# Substitutions in a minibinder against the aspartate carbamoyltransferase regulatory chain

The surface that this 74-residue minibinder covers on the regulatory chain of aspartate carbamoyltransferase comprises exposed β-strands, the side of a helix and neighbouring loops. All structures and effects described here are computed predictions, with no binding measurements behind them.

Target sequence: MSEEGSGKIRIVKINDGTVIDHIRAGMALEVLKILRITGKEGNVVTLAMNITSSRIGRKDIVKVENHFLADAEVARIALVAPEATINLIKDSKVIKKTRVELPDTLSDIMKCPNPRCVTNKEREPIHSKYQVVSRNPIQLKCLYCWNLVEESHIISEFTN

Starting binder sequence: DDDDDDVEIEVDEAAAFEERLGNNFTVIPGLENYDPDADDDDEENRRARRQVMRIFERVRRYLRKMREEEEEQQ

In silico complex, binder last:
Amino acid sequence: MSEEGSGKIRIVKINDGTVIDHIRAGMALEVLKILRITGKEGNVVTLAMNITSSRIGRKDIVKVENHFLADAEVARIALVAPEATINLIKDSKVIKKTRVELPDTLSDIMKCPNPRCVTNKEREPIHSKYQVVSRNPIQLKCLYCWNLVEESHIISEFTN
Amino acid sequence: DDDDDDVEIEVDEAAAFEERLGNNFTVIPGLENYDPDADDDDEENRRARRQVMRIFERVRRYLRKMREEEEEQQ
């Protein structure tokens, strides 16, 4: 029972897993898609959606029991939720707290949408590389063919 | 900073409302003043209800799409 003059609601504690906080409101499902979490593997998922946040106004929160993020997953989350805070929980304690950070340059995070780009060759393709040219909204520039990639395409690429 | 000091994420919500979707999904919509038991003659509550229903529908659609993708890959 929550008791306080504020009427706050506590999200149920987890023993082991990950809590991703400070996701811009509306983006929680894109984060889940990046993580390929369906709940069928015994992972219990809690989504708090459109929550008031003093830091970013309105946010979503994703809590996943018994799921831990690889570095590649963290990088992809930074593209759709660049202000996110990732909390690693073990034994009911936060053992690591990381604010995602979108670097100026991203390597090998997705295929360039220009089919003629050198990075999309059938034989011996080189790894894609992008410069981040805008962070809100996210916009990338391919460093090989200079194709600009908008946020909607980035989200679509990870959620299909 | 203001809300990232502990693992228990506090939601500033006077009337907590959650719904289980599927076996392992729980959704907590962040809405002030929504009363799921109230009749629909309160304009503010009707607006909140519509927002809550949109949130739940988005999650239901996601879960349906994930099931469809899994079946197509078999």

In the starting model, binder residues 24–30 pair with the target strand running from V45 to M49, and binder I9 pairs with target I11. The binder's helix lies across target L29, L32, K33 and T38, while its acidic N-terminus reaches target H22 and S54. Substitutions always refer to the binder. Each mutant is compared with the template, the best design up to that point.

## D6I, V11K and Y62V

Binder D6, in the N-terminal loop, grazes target V94, and strand residue V11 packs against target I9, I11 and I51. Helix residue Y62 rests on target L29, L32 and K33 and hydrogen-bonds to nearby backbone. Incorporating these substitutions is predicted to reduce affinity sharply, and the template stays. No reliable pose emerges. A charge among isoleucines and the loss of an aromatic ring are both plausible causes, but they cannot be separated.

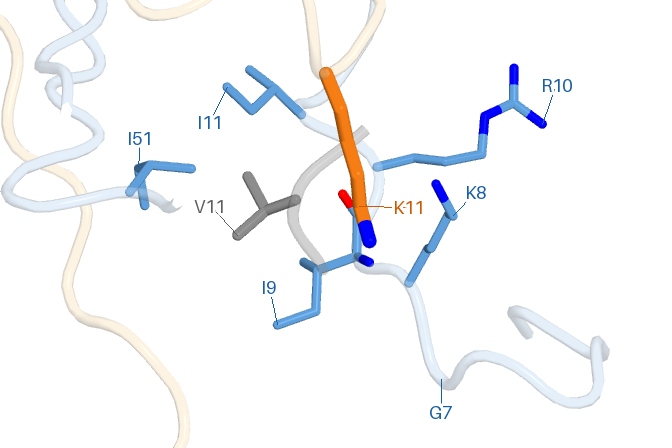
V11K laid onto the earlier pose near target I9, I11 and I51, with the old side chain gray, the new one orange and target residues blue. Throughout, dashed lines are the polar contacts of just the one model drawn; the text counts only contacts that most of the models share.

## A15S

Binder A15 sits in a loop and only brushes target I9. Relative to the template, A15S makes the modelled interaction neither stronger nor weaker, and it is not kept. The pose shifts, and serine finds no lasting partner, which suggests a peripheral position.

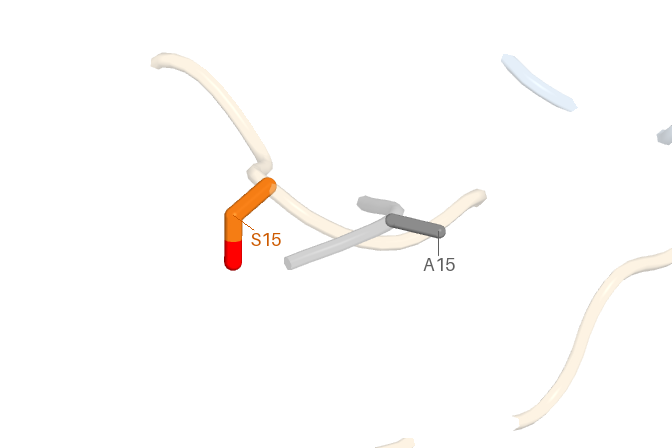
A15S, with the old binder laid onto the new pose and no target residue close enough to draw.

## V11L

Here the valine lying against target I9, I11 and I51 is replaced on its own. V11L produces essentially unaltered predicted binding, leaving the template in place. Leucine packs against target V12 and K13 instead, so the new contacts may offset the old ones.

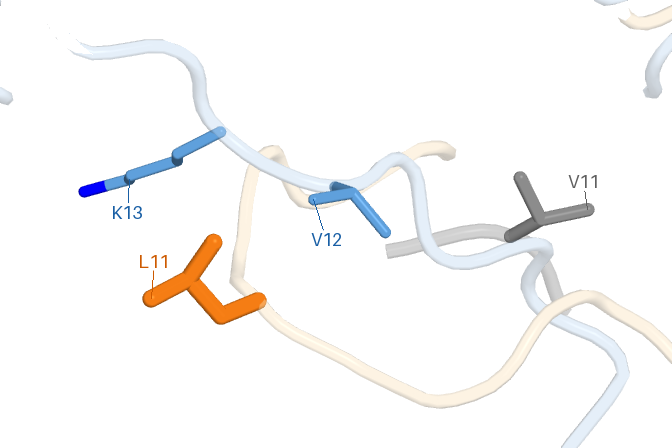
V11L beside target V12 and K13, with the old binder laid onto the new pose.

## D3I

Binder D3, in the N-terminal loop, packs against and hydrogen-bonds to target H22, close to the like charge of target D21. The D3I mutant is expected to keep the template's affinity and is not adopted. Isoleucine makes no persistent contact. Relief of charge repulsion may balance the lost hydrogen bond.

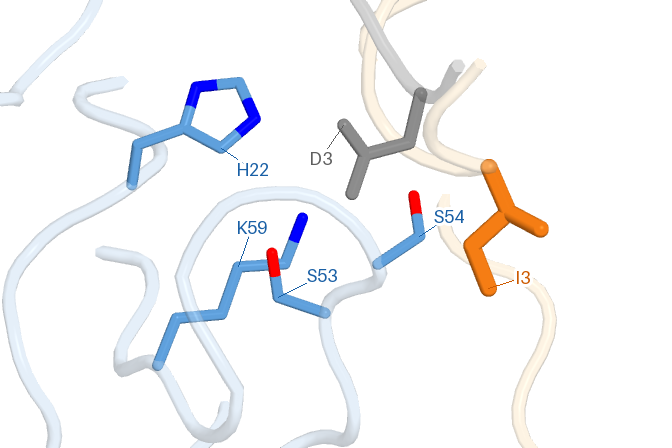
D3I near target H22, S53, S54 and K59.

## F25N, T26W and G30Y

Binder strand residue F25 occupies a site formed by target L32, T38, G39, V45 and L47. Its neighbour T26 pairs with the backbone of target V45 and L47, and binder loop residue G30 with that of target M49. Incorporating all three is predicted to reduce affinity greatly, so they are discarded. The complex cannot be placed with confidence. A polar residue in a largely nonpolar site, or bulky rings along the paired strand, could be responsible.

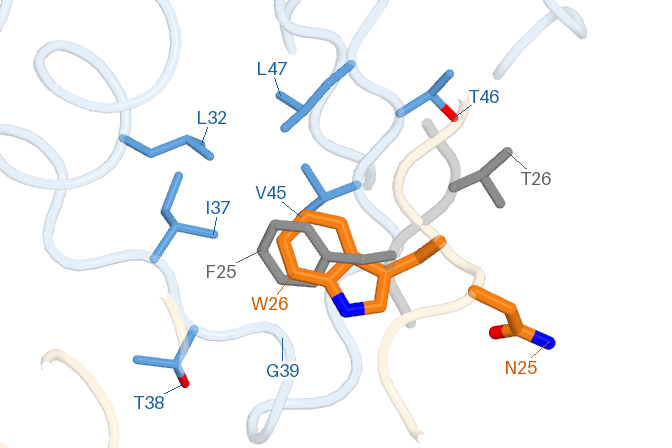
F25N and T26W laid onto the earlier pose near target L32, T38, V45, T46 and L47.

## A16L

Binder loop residue A16 packs against target I9. Relative to the template, A16L leaves the computed interaction about as strong, and it is not retained. Leucine holds no steady contact, but binder I9 now meets target I9, and binder V11 pairs with target K8. These gains may compensate.

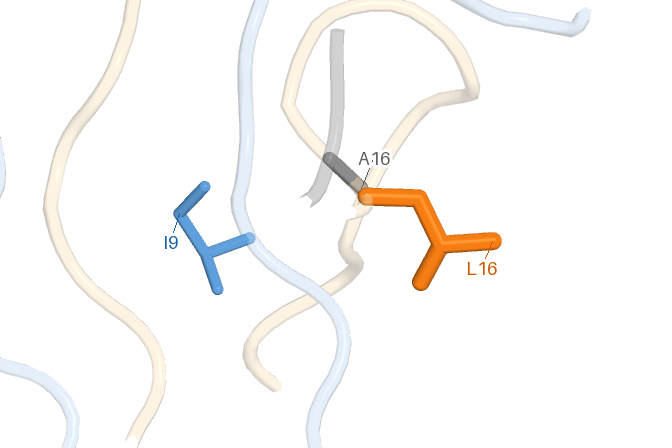
A16L near target I9.

## A15V

This mutant puts a branched side chain where binder A15 skims target I9. The predicted result is unaltered binding, and the template remains. The pose moves, and valine only grazes target K8. As with serine, the position appears to contribute little.

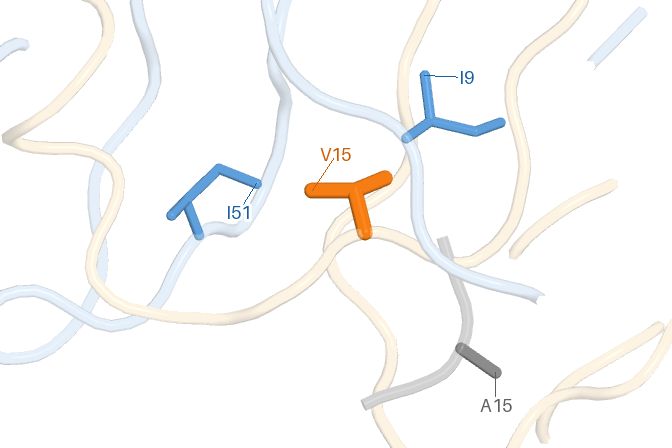
A15V near target I9 and I51, with the old binder laid onto the new pose.

## F25I

The ring of binder F25 contacts target L32, T38, G39, V45 and L47. The F25I mutant is predicted to gain affinity and becomes the template. Isoleucine packs against target I37, G39 and L47. Binder N23 and N24 gain hydrogen bonds to the backbone of target G39 and N43, respectively, although binder I28 leaves target A48. A smaller, strand-favoring hydrophobic residue may let the preceding loop settle closer to the target.

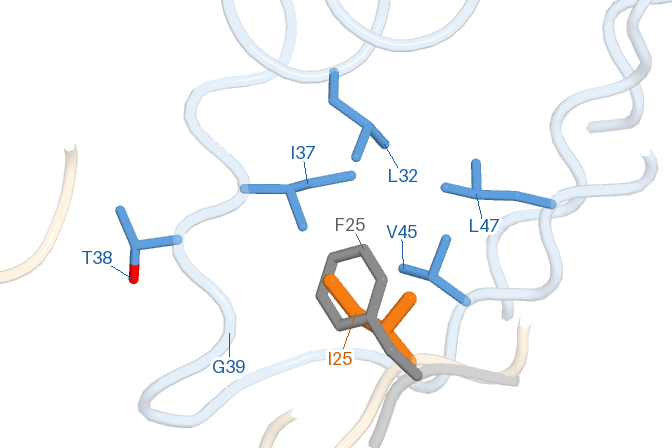
F25I among target L32, I37, T38, G39, V45 and L47.

## E8H, P29Q and R58K

Binder loop residue E8 has no regular partner, and strand residue P29 lightly touches target M49 and I51. Helix residue R58 packs against target G26 and L29 and hydrogen-bonds to the G26 backbone. Incorporating these substitutions is not expected to alter affinity, and none is carried forward. In a shifted pose, all three new residues make only glancing contacts. Lysine loses the hydrogen bond, while binder E18 gains packing on target I9, so the changes may cancel.

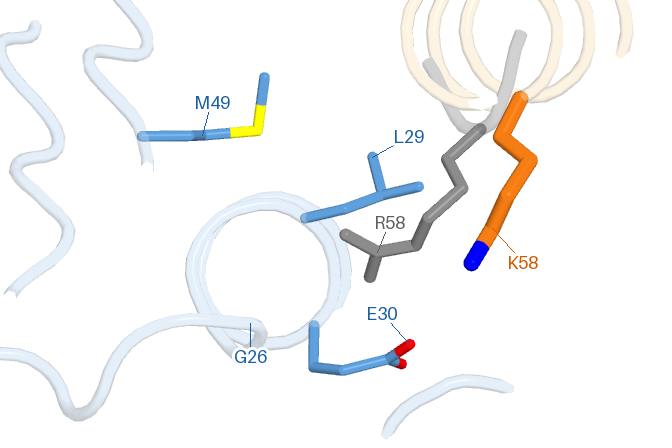
R58K near target G26, L29, E30 and M49.

## V7G, G30Q and I55R

In the current template, binder loop residue V7 lacks a stable contact, G30 pairs with target M49, and helix residue I55 packs against that methionine. Relative to the template, these substitutions make the predicted interaction stronger, and all three are kept.

The pose shifts, and the backbone of binder G7 hydrogen-bonds to target K63. Binder Q30 retains the M49 pairing and adds a hydrogen bond to target N50, while binder R55 packs against target G26. Glycine's flexibility and the added hydrogen bonds may help, but no single substitution can be credited.

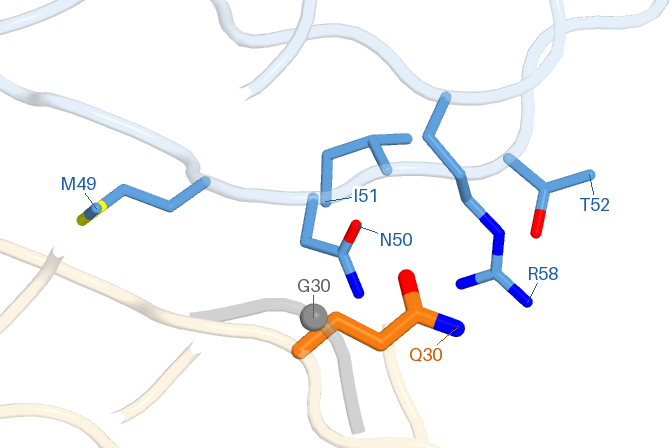
G30Q near target M49, N50, I51, T52 and R58.

## A14R, I28V and P29V

Binder loop residue A14 has no consistent contact, and P29 grazes target M49. Strand residue I28 packs against target I9 and I11 and pairs with target L47 and M49. Together the substitutions produce unaltered modelled binding, so the template stands. Binder R14 brushes target G7, and V29 packs against target M49. Binder V28 keeps its backbone pairing but loses target I9, and binder E32 loses its salt bridge to target R58. Gains and losses appear to balance.

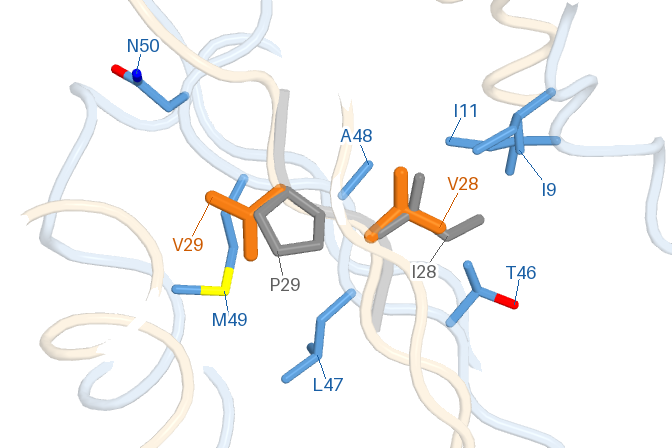
I28V and P29V near target I9, I11, L47 and M49.

## D5E and I28V

Binder loop residue D5 forms a salt bridge with target K59, packs against target I61 and hydrogen-bonds through its backbone to target D21. Binder I28 lies on target I9 and I11. This mutant is predicted to lose affinity and is set aside. Binder E5 gives up the aspartate's contacts and merely skims target V94, while V28 again loses target I9. The longer acid may fit poorly beside target K59, although its effect is not isolated.

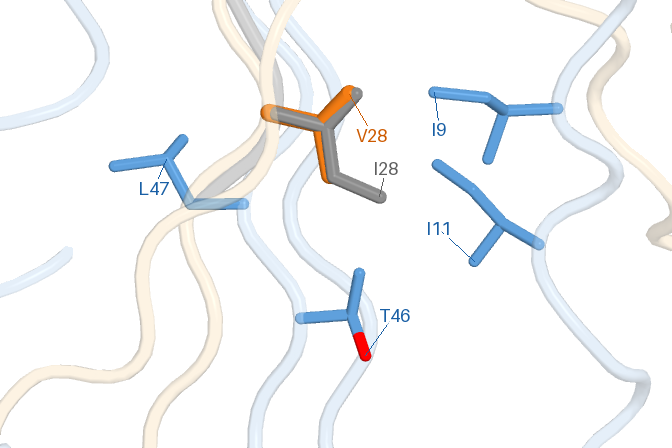
I28V near target I9, I11, T46 and L47.

## E13A

Binder loop residue E13 pairs with the backbone of target G7 and packs against target G7, K8 and I9. Incorporating E13A is not predicted to alter affinity, and the template is unchanged. Alanine loses target K8 but keeps the other contacts, suggesting that the backbone matters more here than the charge.

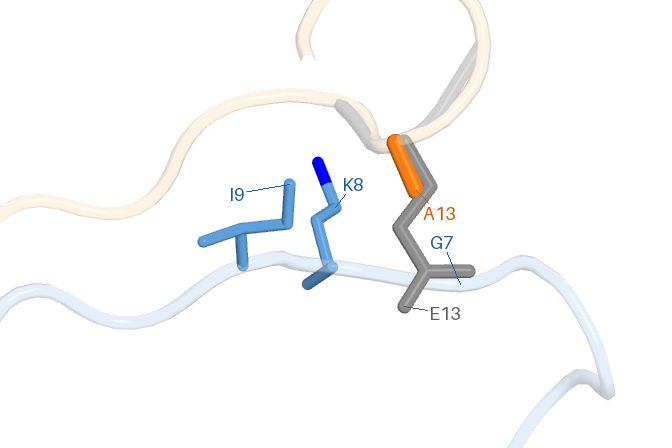
E13A beside target G7, K8 and I9.

## I28V and M66Q

The substitution at binder I28, which contacts target I9 and I11, now accompanies one at helix residue M66, which rests on target T38. Relative to the template, the pair makes the computed interaction stronger and is adopted.

Binder V28 retains both isoleucine contacts this time, and Q66 stays on target T38. Binder D4 gains a salt bridge to target R55, and binder E10 packs against target R10. Glutamine may suit the polar threonine, but the nearly unchanged local contacts do not explain the gain. I28V has accompanied neutral, unfavorable and favorable predictions, so its own effect remains unresolved.

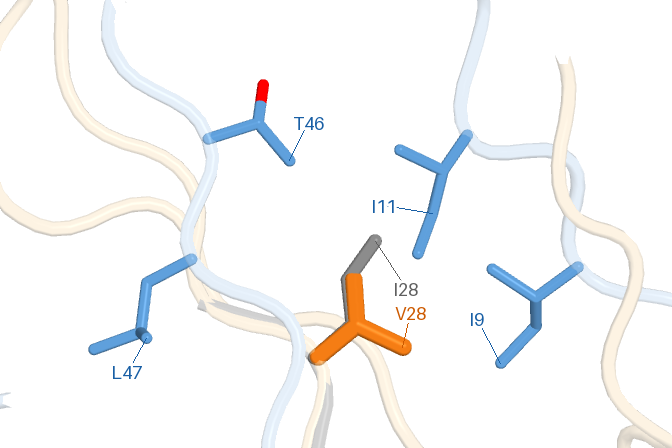
I28V beside target I9, I11, T46 and L47.

## I9V

Binder strand residue I9 packs against target I11 and pairs with its backbone. I9V produces weaker predicted binding and is not kept. Valine preserves both interactions, but binder D3 loses hydrogen bonds to target H22 and S53, while binder D2 picks up target H22. The shorter side chain may fill the site less well and loosen the N-terminal segment.

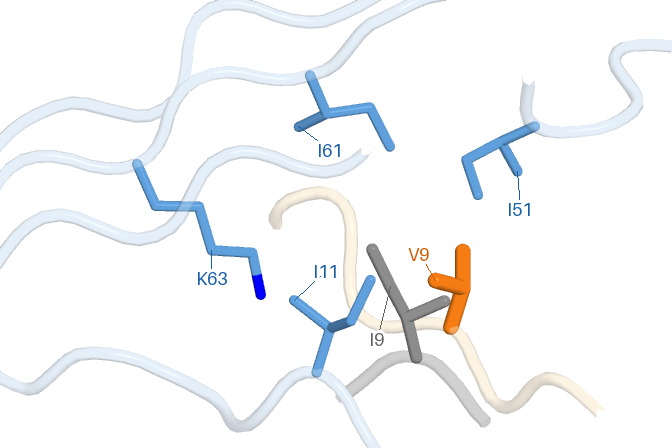
I9V near target I11, I51, I61 and K63.

## G7E and V11W

The backbone of binder G7 hydrogen-bonds to target K63, and binder V11 pairs with and packs against target I9. This mutant is expected to lose much of its affinity, and the template is retained. Binder E7 trades target K63 for a salt bridge with target K13. Binder W11 spreads over target I9, I11, A48 and I51 but loses the backbone pairing, and binder D3 loses hydrogen bonds to target H22 and S53. Either substitution could displace the N-terminal segment, at a cost that the extra packing apparently does not repay.

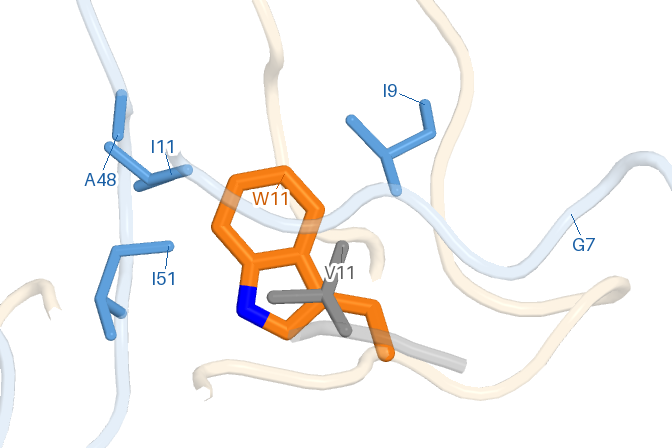
V11W near target G7, I9, I11, A48 and I51.

## The resulting design

The best design carries V7G, F25I, I28V, G30Q, I55R and M66Q. Its interface is modelled with confidence, and its predicted binding is far stronger than that of the starting design.

Final binder sequence: DDDDDDGEIEVDEAAAFEERLGNNITVVPQLENYDPDADDDDEENRRARRQVMRRFERVRRYLRKQREEEEEQQ

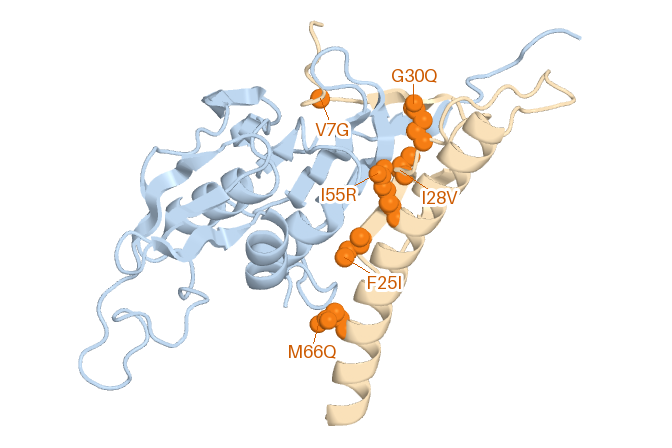
The final complex, with the target pale blue, the binder pale orange and side chains that differ from the start as orange spheres.

## What the predictions favor

The predictions favor a binder that extends the target's strands. Binder positions 24, 26, 28 and 30 pair with target V45, L47 and M49, while positions 9 and 11 pair with target I11 and I9. Branched aliphatic side chains suit these strands. Isoleucine is preferred to phenylalanine at position 25 and to valine at position 9, and either valine or isoleucine serves at 28. On the binder's helix, F56 and V59 cover target M49 and L47, and Y62 rests on target L29 and K33. Glycine at 7, glutamine at 30 and 66, and arginine at 55 are supported only in combination.

The favored N-terminus is acidic, with binder D4, D5 and D6 meeting target R55, K59 and K97, and binder E8 and E10 meeting target R10. Binder positions 3, 13, 15 and 16 tolerate the single substitutions tried.

Beyond shortening I9, the changes to avoid come from combined mutants and are less certain. They are lysine or tryptophan at binder position 11, glutamate at 5 or 7, asparagine at 25, bulky aromatics at 26 or 30, and replacement of D6 or Y62 with a branched aliphatic residue.